# Side-chain substitutions in a minibinder against a DUF1854 domain-containing protein

A phenylalanine on a loop of the target, a DUF1854 domain-containing protein, is the landmark of this site, and a 67-residue minibinder surrounds it with hydrophobic side chains. All structures and binding outcomes described here come from computation rather than experiment.

Target sequence: MTTSLPATQAPELRRNSAGRLEWRGPDGEWVSGVVPVRAFPIQAPDRHVSLVGPDGHEVAYVESLAALDAPTRALIEQALHEREFTPVIRRLLEVSSFATPSTWTVETDRGVTRFVLKGEEDIRRLARDVLLIQDSHGVQYLIRRPLELDRHSRRLLDRFL

Starting binder: MSEFEEFFVEFVREFLELNGEGLTAKILEKFFSIYLIEFAGYTPEEVEERRAEIKRLVKEEMERLRR

Predicted starting complex, target first:
Amino acid sequence: MTTSLPATQAPELRRNSAGRLEWRGPDGEWVSGVVPVRAFPIQAPDRHVSLVGPDGHEVAYVESLAALDAPTRALIEQALHEREFTPVIRRLLEVSSFATPSTWTVETDRGVTRFVLKGEEDIRRLARDVLLIQDSHGVQYLIRRPLELDRHSRRLLDRFL
Amino acid sequence: MSEFEEFFVEFVREFLELNGEGLTAKILEKFFSIYLIEFAGYTPEEVEERRAEIKRLVKEEMERLRR
Repeated sequence: MTTSLPATQAPELRRNSAGRLEWRGPDGEWVSGVVPVRAFPIQAPDRHVSLVGPDGHEVAYVESLAALDAPTRALIEQALHEREFTPVIRRLLEVSSFATPSTWTVETDRGVTRFVLKGEEDIRRLARDVLLIQDSHGVQYLIRRPLELDRHSRRLLDRFL
Repeated sequence: MSEFEEFFVEFVREFLELNGEGLTAKILEKFFSIYLIEFAGYTPEEVEERRAEIKRLVKEEMERLRR
């Protein structure tokens, strides 16, 4: 049984002059090309974050971002943002047309937003209960458990499936 | 396909779609193991009993991605 304290060994990070993230190893040397990776970007975005070195191996592991000091967390979050951003759609409020291209107005966990769906092929099923939607600018959105959406949202979504 | 394999497919598809490529098999094995415990109801012991299957599935996925 491990009794380790999850946040007591915060990674030592900086941005180098090229704007890339570096991690200071136990020998005191800085490793460049470090990239943060969320294990569960939708289900648990603030937990289980790996810092991956340029050879693809994990150099540091963060069990919880909430346990980090604010500057270290901000460095990780900024680097994550540069690599990923995936809002979760909670409701479809309206669609401009059932023929693509169609402008969708949706309520997400990040607020209400609008985007253009260029074609039905940009709706993809990631799992039996998760859809991934890519807008005309490459921004991705998730729908979890589409059958559990409110009736209005389900009626709109079903016309595109 | 078994329920275990379905969990793996769901994890890998979502994970790779959202995190991209360039990750090692060890990271995938670690995160799938955590996925099983956190979201699929496995105990750490049950995950270790399935360790060889986890490694096989990850190896097969890594080979598929190299094509």

That landmark, target Phe40, meets binder Phe11, Ile34, Tyr35 and Phe39. Elsewhere, binder Glu17, Lys30 and Glu38 form salt bridges with target Arg124, Glu58 and Arg47, respectively. Every substitution is made in the binder, on the best design so far, and is judged against that design.

## p.Arg13Ala and p.Thr24Ser

What comes of shortening side chains in helix 1 and the following loop?

Predicted affinity falls sharply, and the starting design stays. Binder Arg13 originally rests against target Leu126, and Thr24 against target Gly56 and His57. Trimming them may cost packing, but the variant cannot be placed reliably enough to tell.

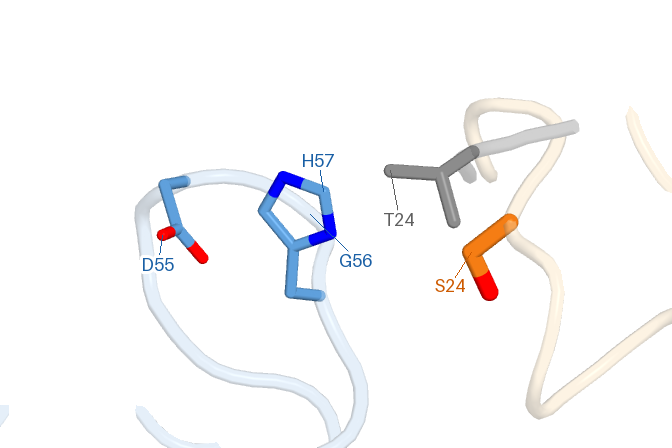
The p.Thr24Ser substitution, laid onto the earlier pose, with the old side chain gray, the new one orange, and target Asp55, Gly56 and His57 blue. Here and below, any dashes link polar atoms that lie close in one sampled model; the text follows the consensus of the predictions, so the two can differ.

## p.Glu17Gln, p.Ile27Phe and p.Ile34Arg

How does the binder fare with a helix 1 acid neutralized and two helix 2 isoleucines replaced?

It scores far below the starting design and is set aside. The original residues supply the salt bridge to target Arg124 and packing against target Val52 and Phe40. Bulkier or charged replacements may fit poorly, though no dependable pose emerges to show it.

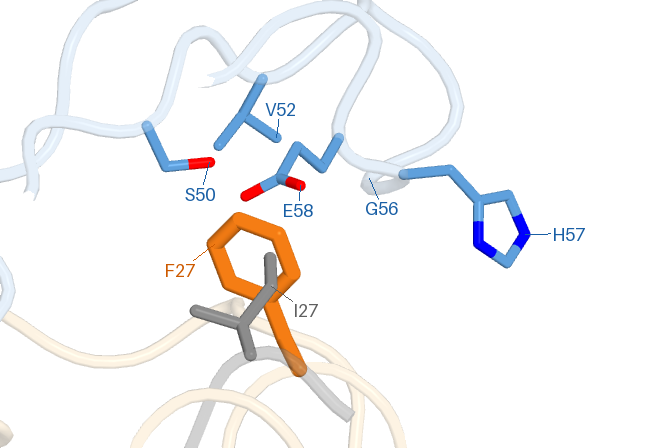
The p.Ile27Phe substitution near target Ser50, Val52 and Glu58.

## p.Thr24Ser and p.Phe31Tyr

What does a loop serine do alongside a tyrosine in helix 2?

The modelled interface improves, and both substitutions carry forward. Where binder Thr24 leans on target Gly56 and His57, Ser24 hydrogen-bonds to the Gly56 backbone. Binder Tyr31 keeps the ring's packing against target Ala39, Ser50 and Tyr61, reaches His48 and hydrogen-bonds to Glu58. Either set of polar contacts could account for the gain.

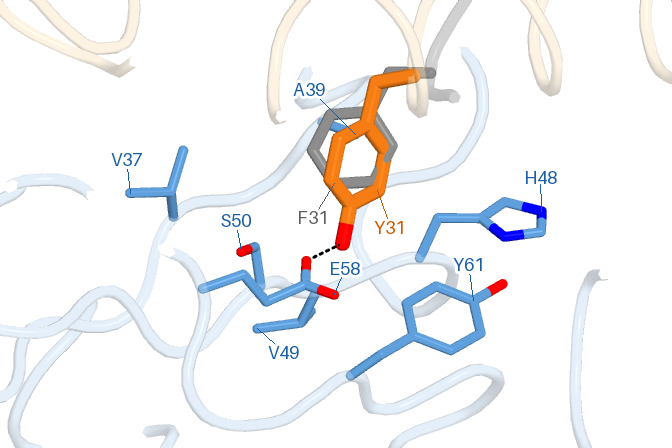
The p.Phe31Tyr substitution among target Ala39, His48, Ser50, Glu58 and Tyr61.

## p.Asn19Met and p.Phe39Glu

What if the loop gains a methionine and helix 2 a glutamate?

The pair is predicted to impair binding severely and is dropped. Beforehand, binder Asn19 hydrogen-bonds to the backbone of target Arg38, while Phe39 lies against target Phe40 and Gln43. Methionine lacks the side-chain amide, and a charge may suit the aromatic patch poorly, but the new pose is uncertain.

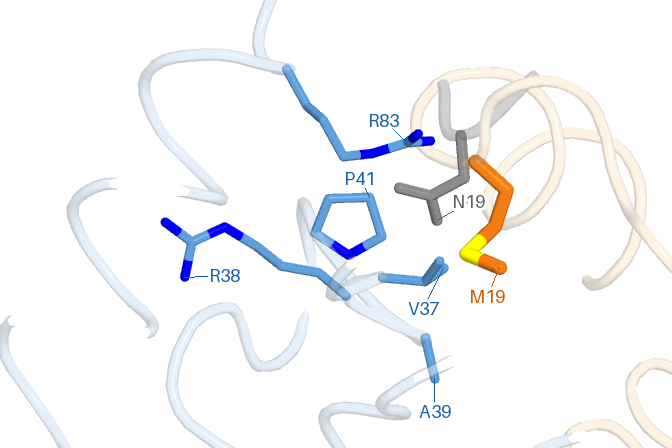
The p.Asn19Met substitution, overlaid on the earlier pose beside target Val37, Arg38 and Arg83.

## p.Glu14His and p.Ile27Glu

What follows when helix 1 loses a glutamate and helix 2 gains one?

Predicted affinity falls, so neither is kept. Binder Glu14 hydrogen-bonds to the backbone of target Ile42 and Gln43, whereas His14 touches target Leu126 instead. Binder Glu27 gives up isoleucine's packing against target Val52 and, despite a hydrogen bond to the backbone of target Glu58, brings like charges together. Both changes plausibly contribute.

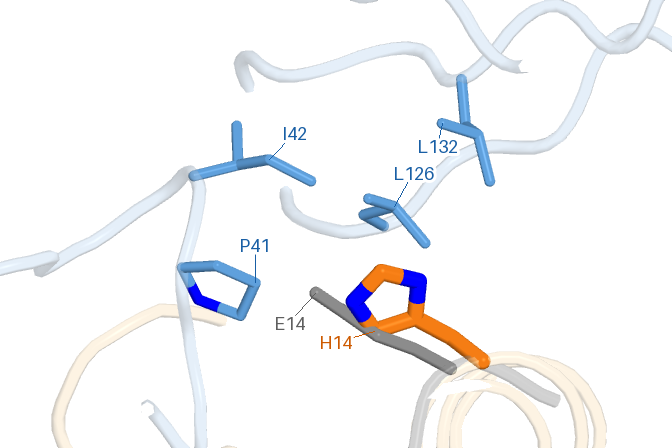
The p.Glu14His substitution near target Pro41, Ile42 and Leu126, with the old binder laid onto the new pose.

## p.Leu18Ala and p.Glu48His

How do a loop alanine and a helix 3 histidine affect the design?

The modelled interface deteriorates, and the best design so far stands. Binder Leu18 reaches target Pro41 and Ile42, but Ala18 reaches only Pro41, and the pose shifts. Binder position 48 has no lasting target contact in either form, making lost loop packing the likelier cause.

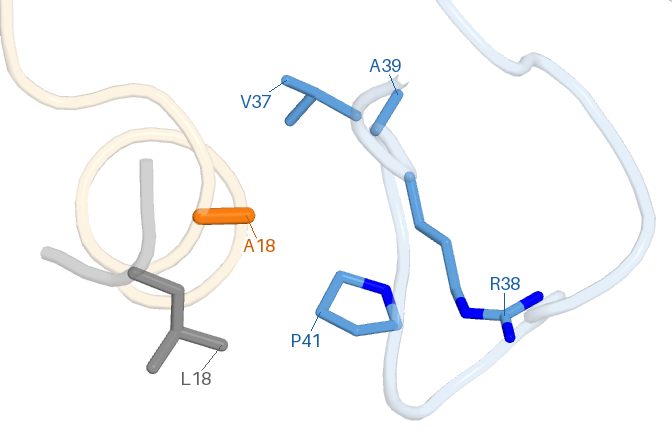
The p.Leu18Ala substitution near target Ala39 and Pro41, with the old binder laid onto the new pose.

## p.Phe15Leu and p.Glu17Gln

What happens when helix 1 trades a ring for leucine and an acid for an amide?

This design scores below the best design so far and is not retained. Binder Leu15 keeps phenylalanine's contact with target Ala39 but loses Val37. Binder Gln17 only grazes target Arg124, Leu132 and Gln140, so the salt bridge may have been surrendered with little in return.

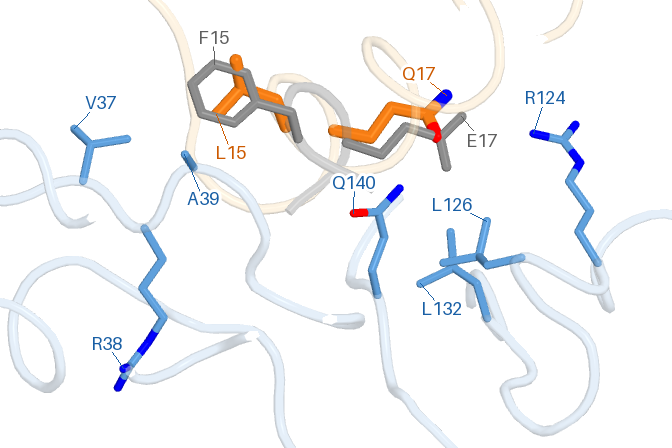
The p.Phe15Leu and p.Glu17Gln substitutions with target Val37, Ala39, Arg124 and Gln140.

## p.Arg13Gln, p.Glu17Phe and p.Gly20Pro

What results from replacing two helix 1 charges and adding a loop proline?

Predicted affinity rises, and all three are adopted. Binder Phe17 exchanges the salt bridge for packing against target Thr86, Leu126, Leu132 and Leu142, a largely nonpolar patch that should suit a ring. Binder Gln13 merely brushes target Leu126, where arginine packs, and Pro20, like glycine, makes no steady contact. The contacts point to Phe17, although this design does not isolate it.

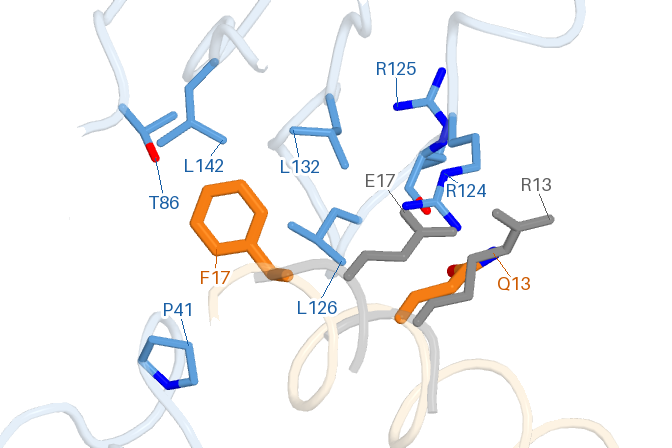
The p.Glu17Phe and p.Arg13Gln substitutions with target Thr86, Arg124, Leu126, Leu132 and Leu142.

## p.Phe15Leu and p.Leu18Tyr

How does leucine in helix 1 combine with tyrosine in the loop?

Together they are predicted to improve binding, and both stay. Binder Leu15 again loses target Val37. Binder Tyr18 keeps leucine's contacts with target Pro41 and Glu84 and adds Thr86, though a backbone hydrogen bond to target Arg83 goes. The broader ring may outweigh those losses.

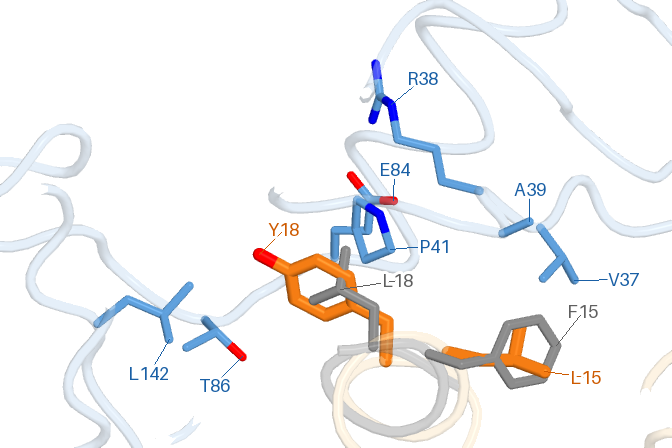
The p.Leu18Tyr and p.Phe15Leu substitutions with target Ala39, Pro41, Glu84 and Thr86.

## p.Tyr18Leu and p.Gly22Asn

What if the loop takes back its leucine and swaps glycine for asparagine?

Predicted affinity falls, and the pair is discarded. Binder Leu18 recovers the hydrogen bond to target Arg83 but loses Thr86. Binder Asn22 bonds to the backbone of target Pro54, where glycine only skims target Gly56. Tyrosine's packing may be worth more than these bonds, or the loop may need glycine's flexibility.

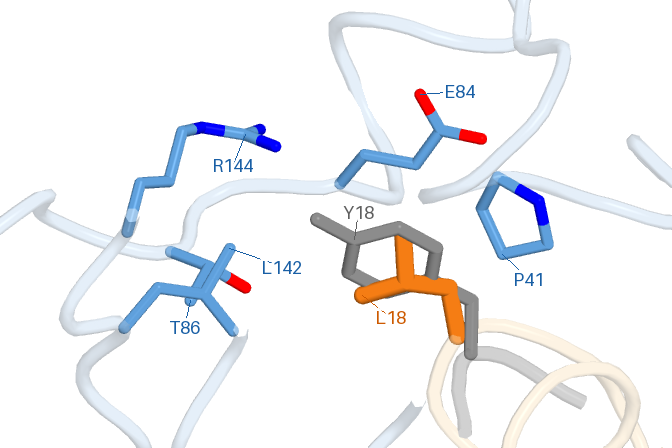
The p.Tyr18Leu substitution beside target Pro41, Glu84 and Thr86.

## p.Glu14Tyr

What does a tyrosine do in place of this helix 1 glutamate?

Predicted affinity is essentially unchanged, and Glu14 remains. Binder Tyr14 forfeits the hydrogen bonds to target Ile42 and Gln43 but, in a shifted pose, meets target His137 and Val139 and bonds to Asp135. The gains and losses appear to cancel.

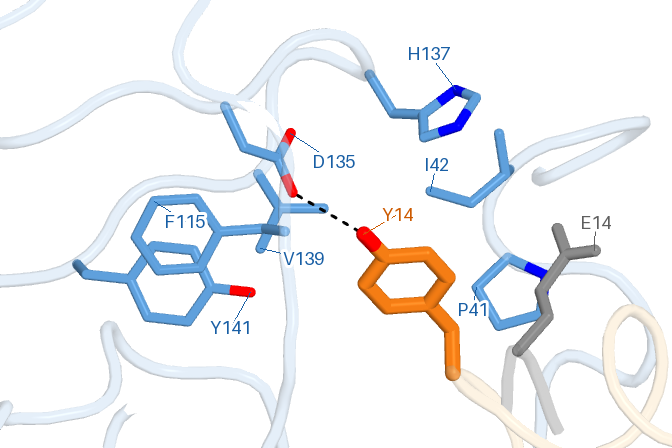
The p.Glu14Tyr substitution near target Ile42, Asp135, His137 and Val139, with the old binder laid onto the new pose.

## p.Leu15Tyr, p.Tyr18Val and p.Phe39Asn

What comes of adding a ring to helix 1 while removing rings from the loop and helix 2?

The modelled interface deteriorates greatly, and nothing carries forward. Binder Tyr15 regains target Val37, but Val18 holds only target Pro41. Binder Asn39 loses target Phe40 and scarcely reaches Gln43. The smaller side chains probably leave too much surface uncovered.

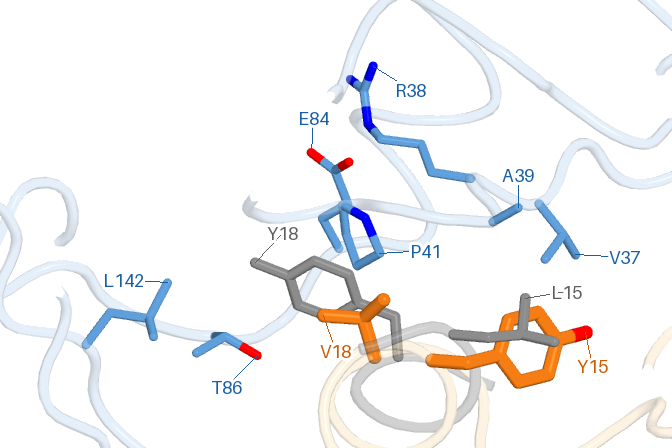
The p.Tyr18Val and p.Leu15Tyr substitutions with target Val37, Pro41, Glu84 and Thr86.

## p.Tyr18Leu and p.Tyr31Asn

How does the design respond to replacing tyrosines in the loop and helix 2?

Predicted affinity falls steeply, so both tyrosines stay. Binder Leu18 again misses target Thr86. Binder Asn31 retains only target Ala39, losing His48, Ser50, Glu58 and Tyr61, which suggests that a short polar group cannot stand in for the ring.

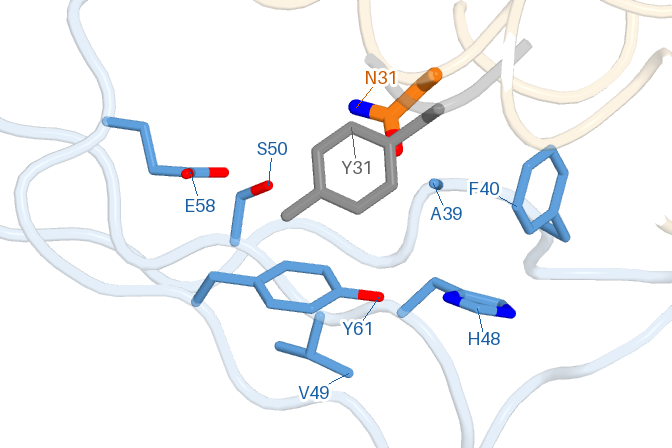
The p.Tyr31Asn substitution among target Ala39, His48, Ser50, Glu58 and Tyr61.

## p.Tyr31Phe and p.Phe39Lys

What happens when helix 2 loses a hydroxyl and gains a lysine?

The result scores far below the best design so far and is dropped. Binder Phe31 keeps target Ala39 and Ser50 but loses tyrosine's other contacts, including the Glu58 hydrogen bond. Binder Lys39 loses target Phe40. Every design replacing Phe39 fares badly, though none changes it alone.

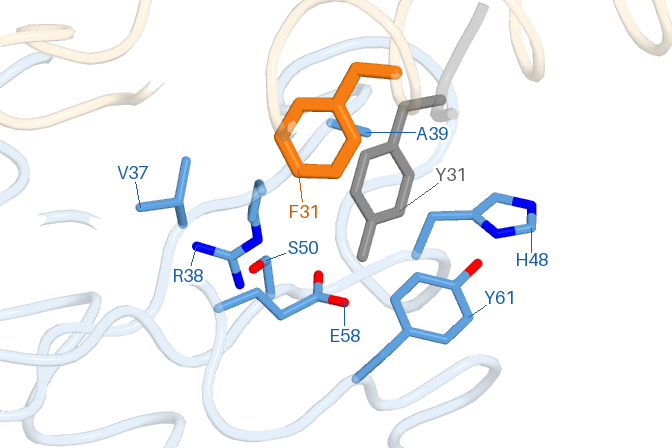
The p.Tyr31Phe substitution with target Ala39, Ser50, Glu58 and Tyr61.

## p.Glu21Pro

What is the effect of a second consecutive proline in the loop?

The modelled interface improves, and the substitution is kept. Binder Glu21 has no stable partner on the target, whereas Pro21 settles against target Val35, and binder Pro20 now meets target Val37. Proline may help both by offering nonpolar surface and by restraining the loop.

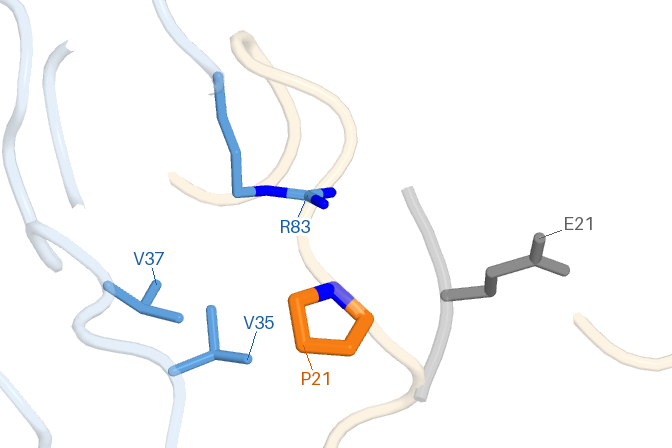
The p.Glu21Pro substitution near target Val35, Val37 and Arg83, with the old binder laid onto the new pose.

## p.Ile34Tyr, p.Tyr35Glu and p.Glu38Arg

What follows from rearranging bulk and charge along helix 2?

These substitutions are predicted to impair binding heavily and are left behind. Before the change, binder Ile34 and Tyr35 press against target Phe40, and Glu38 pairs with target Arg47. An acid beside the ring and an arginine facing another could both be unfavorable, but there is no trustworthy pose to confirm this.

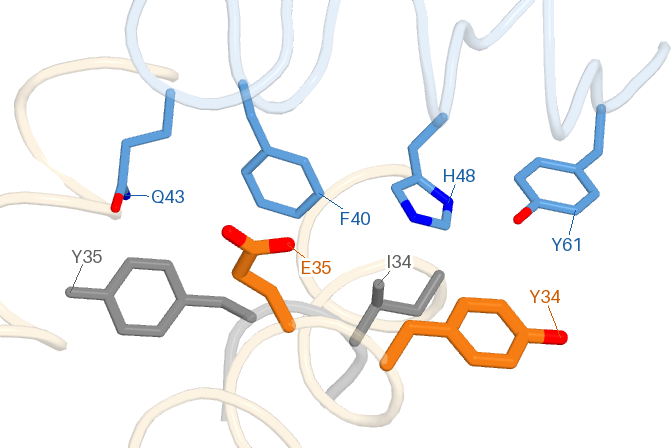
The p.Ile34Tyr and p.Tyr35Glu substitutions, overlaid on the earlier pose near target Phe40, His48 and Tyr61.

## p.Phe17Glu

What does returning this helix 1 position to glutamate do?

Predicted affinity falls, and phenylalanine stays. Binder Phe17 touches target Ile42, Thr86, Leu126, Leu132 and Leu142, while Glu17 finds no steady contact, not even its former salt bridge. This lone substitution supports the inference that the patch prefers a hydrophobic partner.

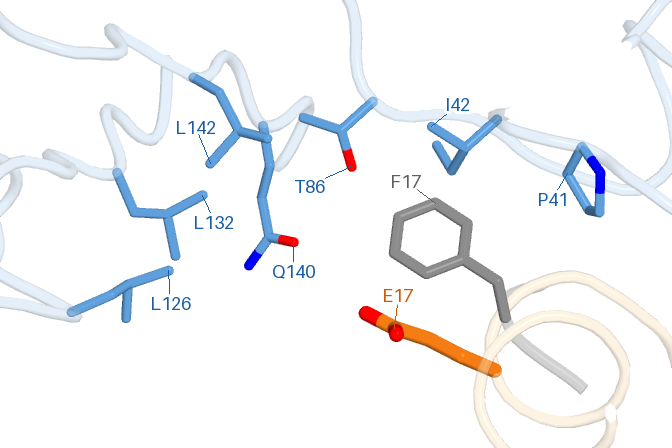
The p.Phe17Glu substitution among target Ile42, Thr86, Leu126, Leu132 and Leu142.

## The final design and the target's preferences

The best design overall is the one completed by p.Glu21Pro, which also carries p.Arg13Gln, p.Phe15Leu, p.Glu17Phe, p.Leu18Tyr, p.Gly20Pro, p.Thr24Ser and p.Phe31Tyr. It scores far above the start, and its interface is predicted with confidence.

Final binder: MSEFEEFFVEFVQELLFYNPPGLSAKILEKYFSIYLIEFAGYTPEEVEERRAEIKRLVKEEMERLRR

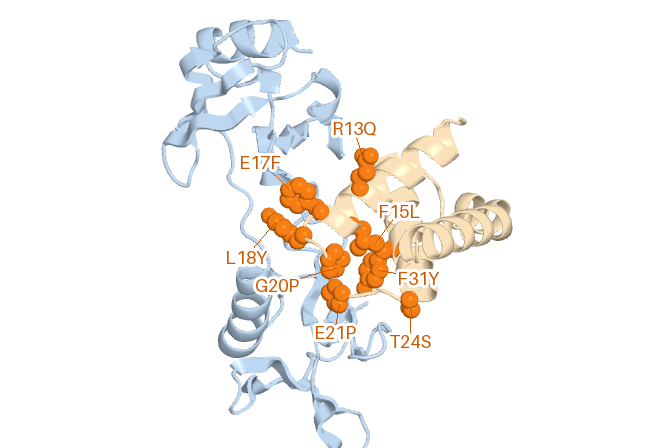
The final complex, with the target pale blue, the binder pale orange and side chains that differ from the start as orange spheres.

What, then, does this target want from a binder?

The predictions favor hydrophobic cover for target Phe40, supplied by binder Phe11, Ile34, Tyr35 and Phe39, and an aromatic ring at binder position 17 against the target's leucines. They also favor tyrosine at binder position 18, over target Pro41, and at position 31, where it both packs and bonds to target Glu58, although neither is tested alone. In the binder's loop, Pro21 suits target Val35, and Ser24 offers hydrogen bonds to target Gly56.

Binder Lys30 and Glu38 complement the charges of target Glu58 and Arg47, while binder position 14 accepts glutamate or tyrosine about equally. With the caution that most evidence comes from combined substitutions, the predictions argue against shrinking binder positions 18 or 31, placing charges at 17, 27, 34 or 35, and exchanging the ring at 39 for a polar or charged side chain.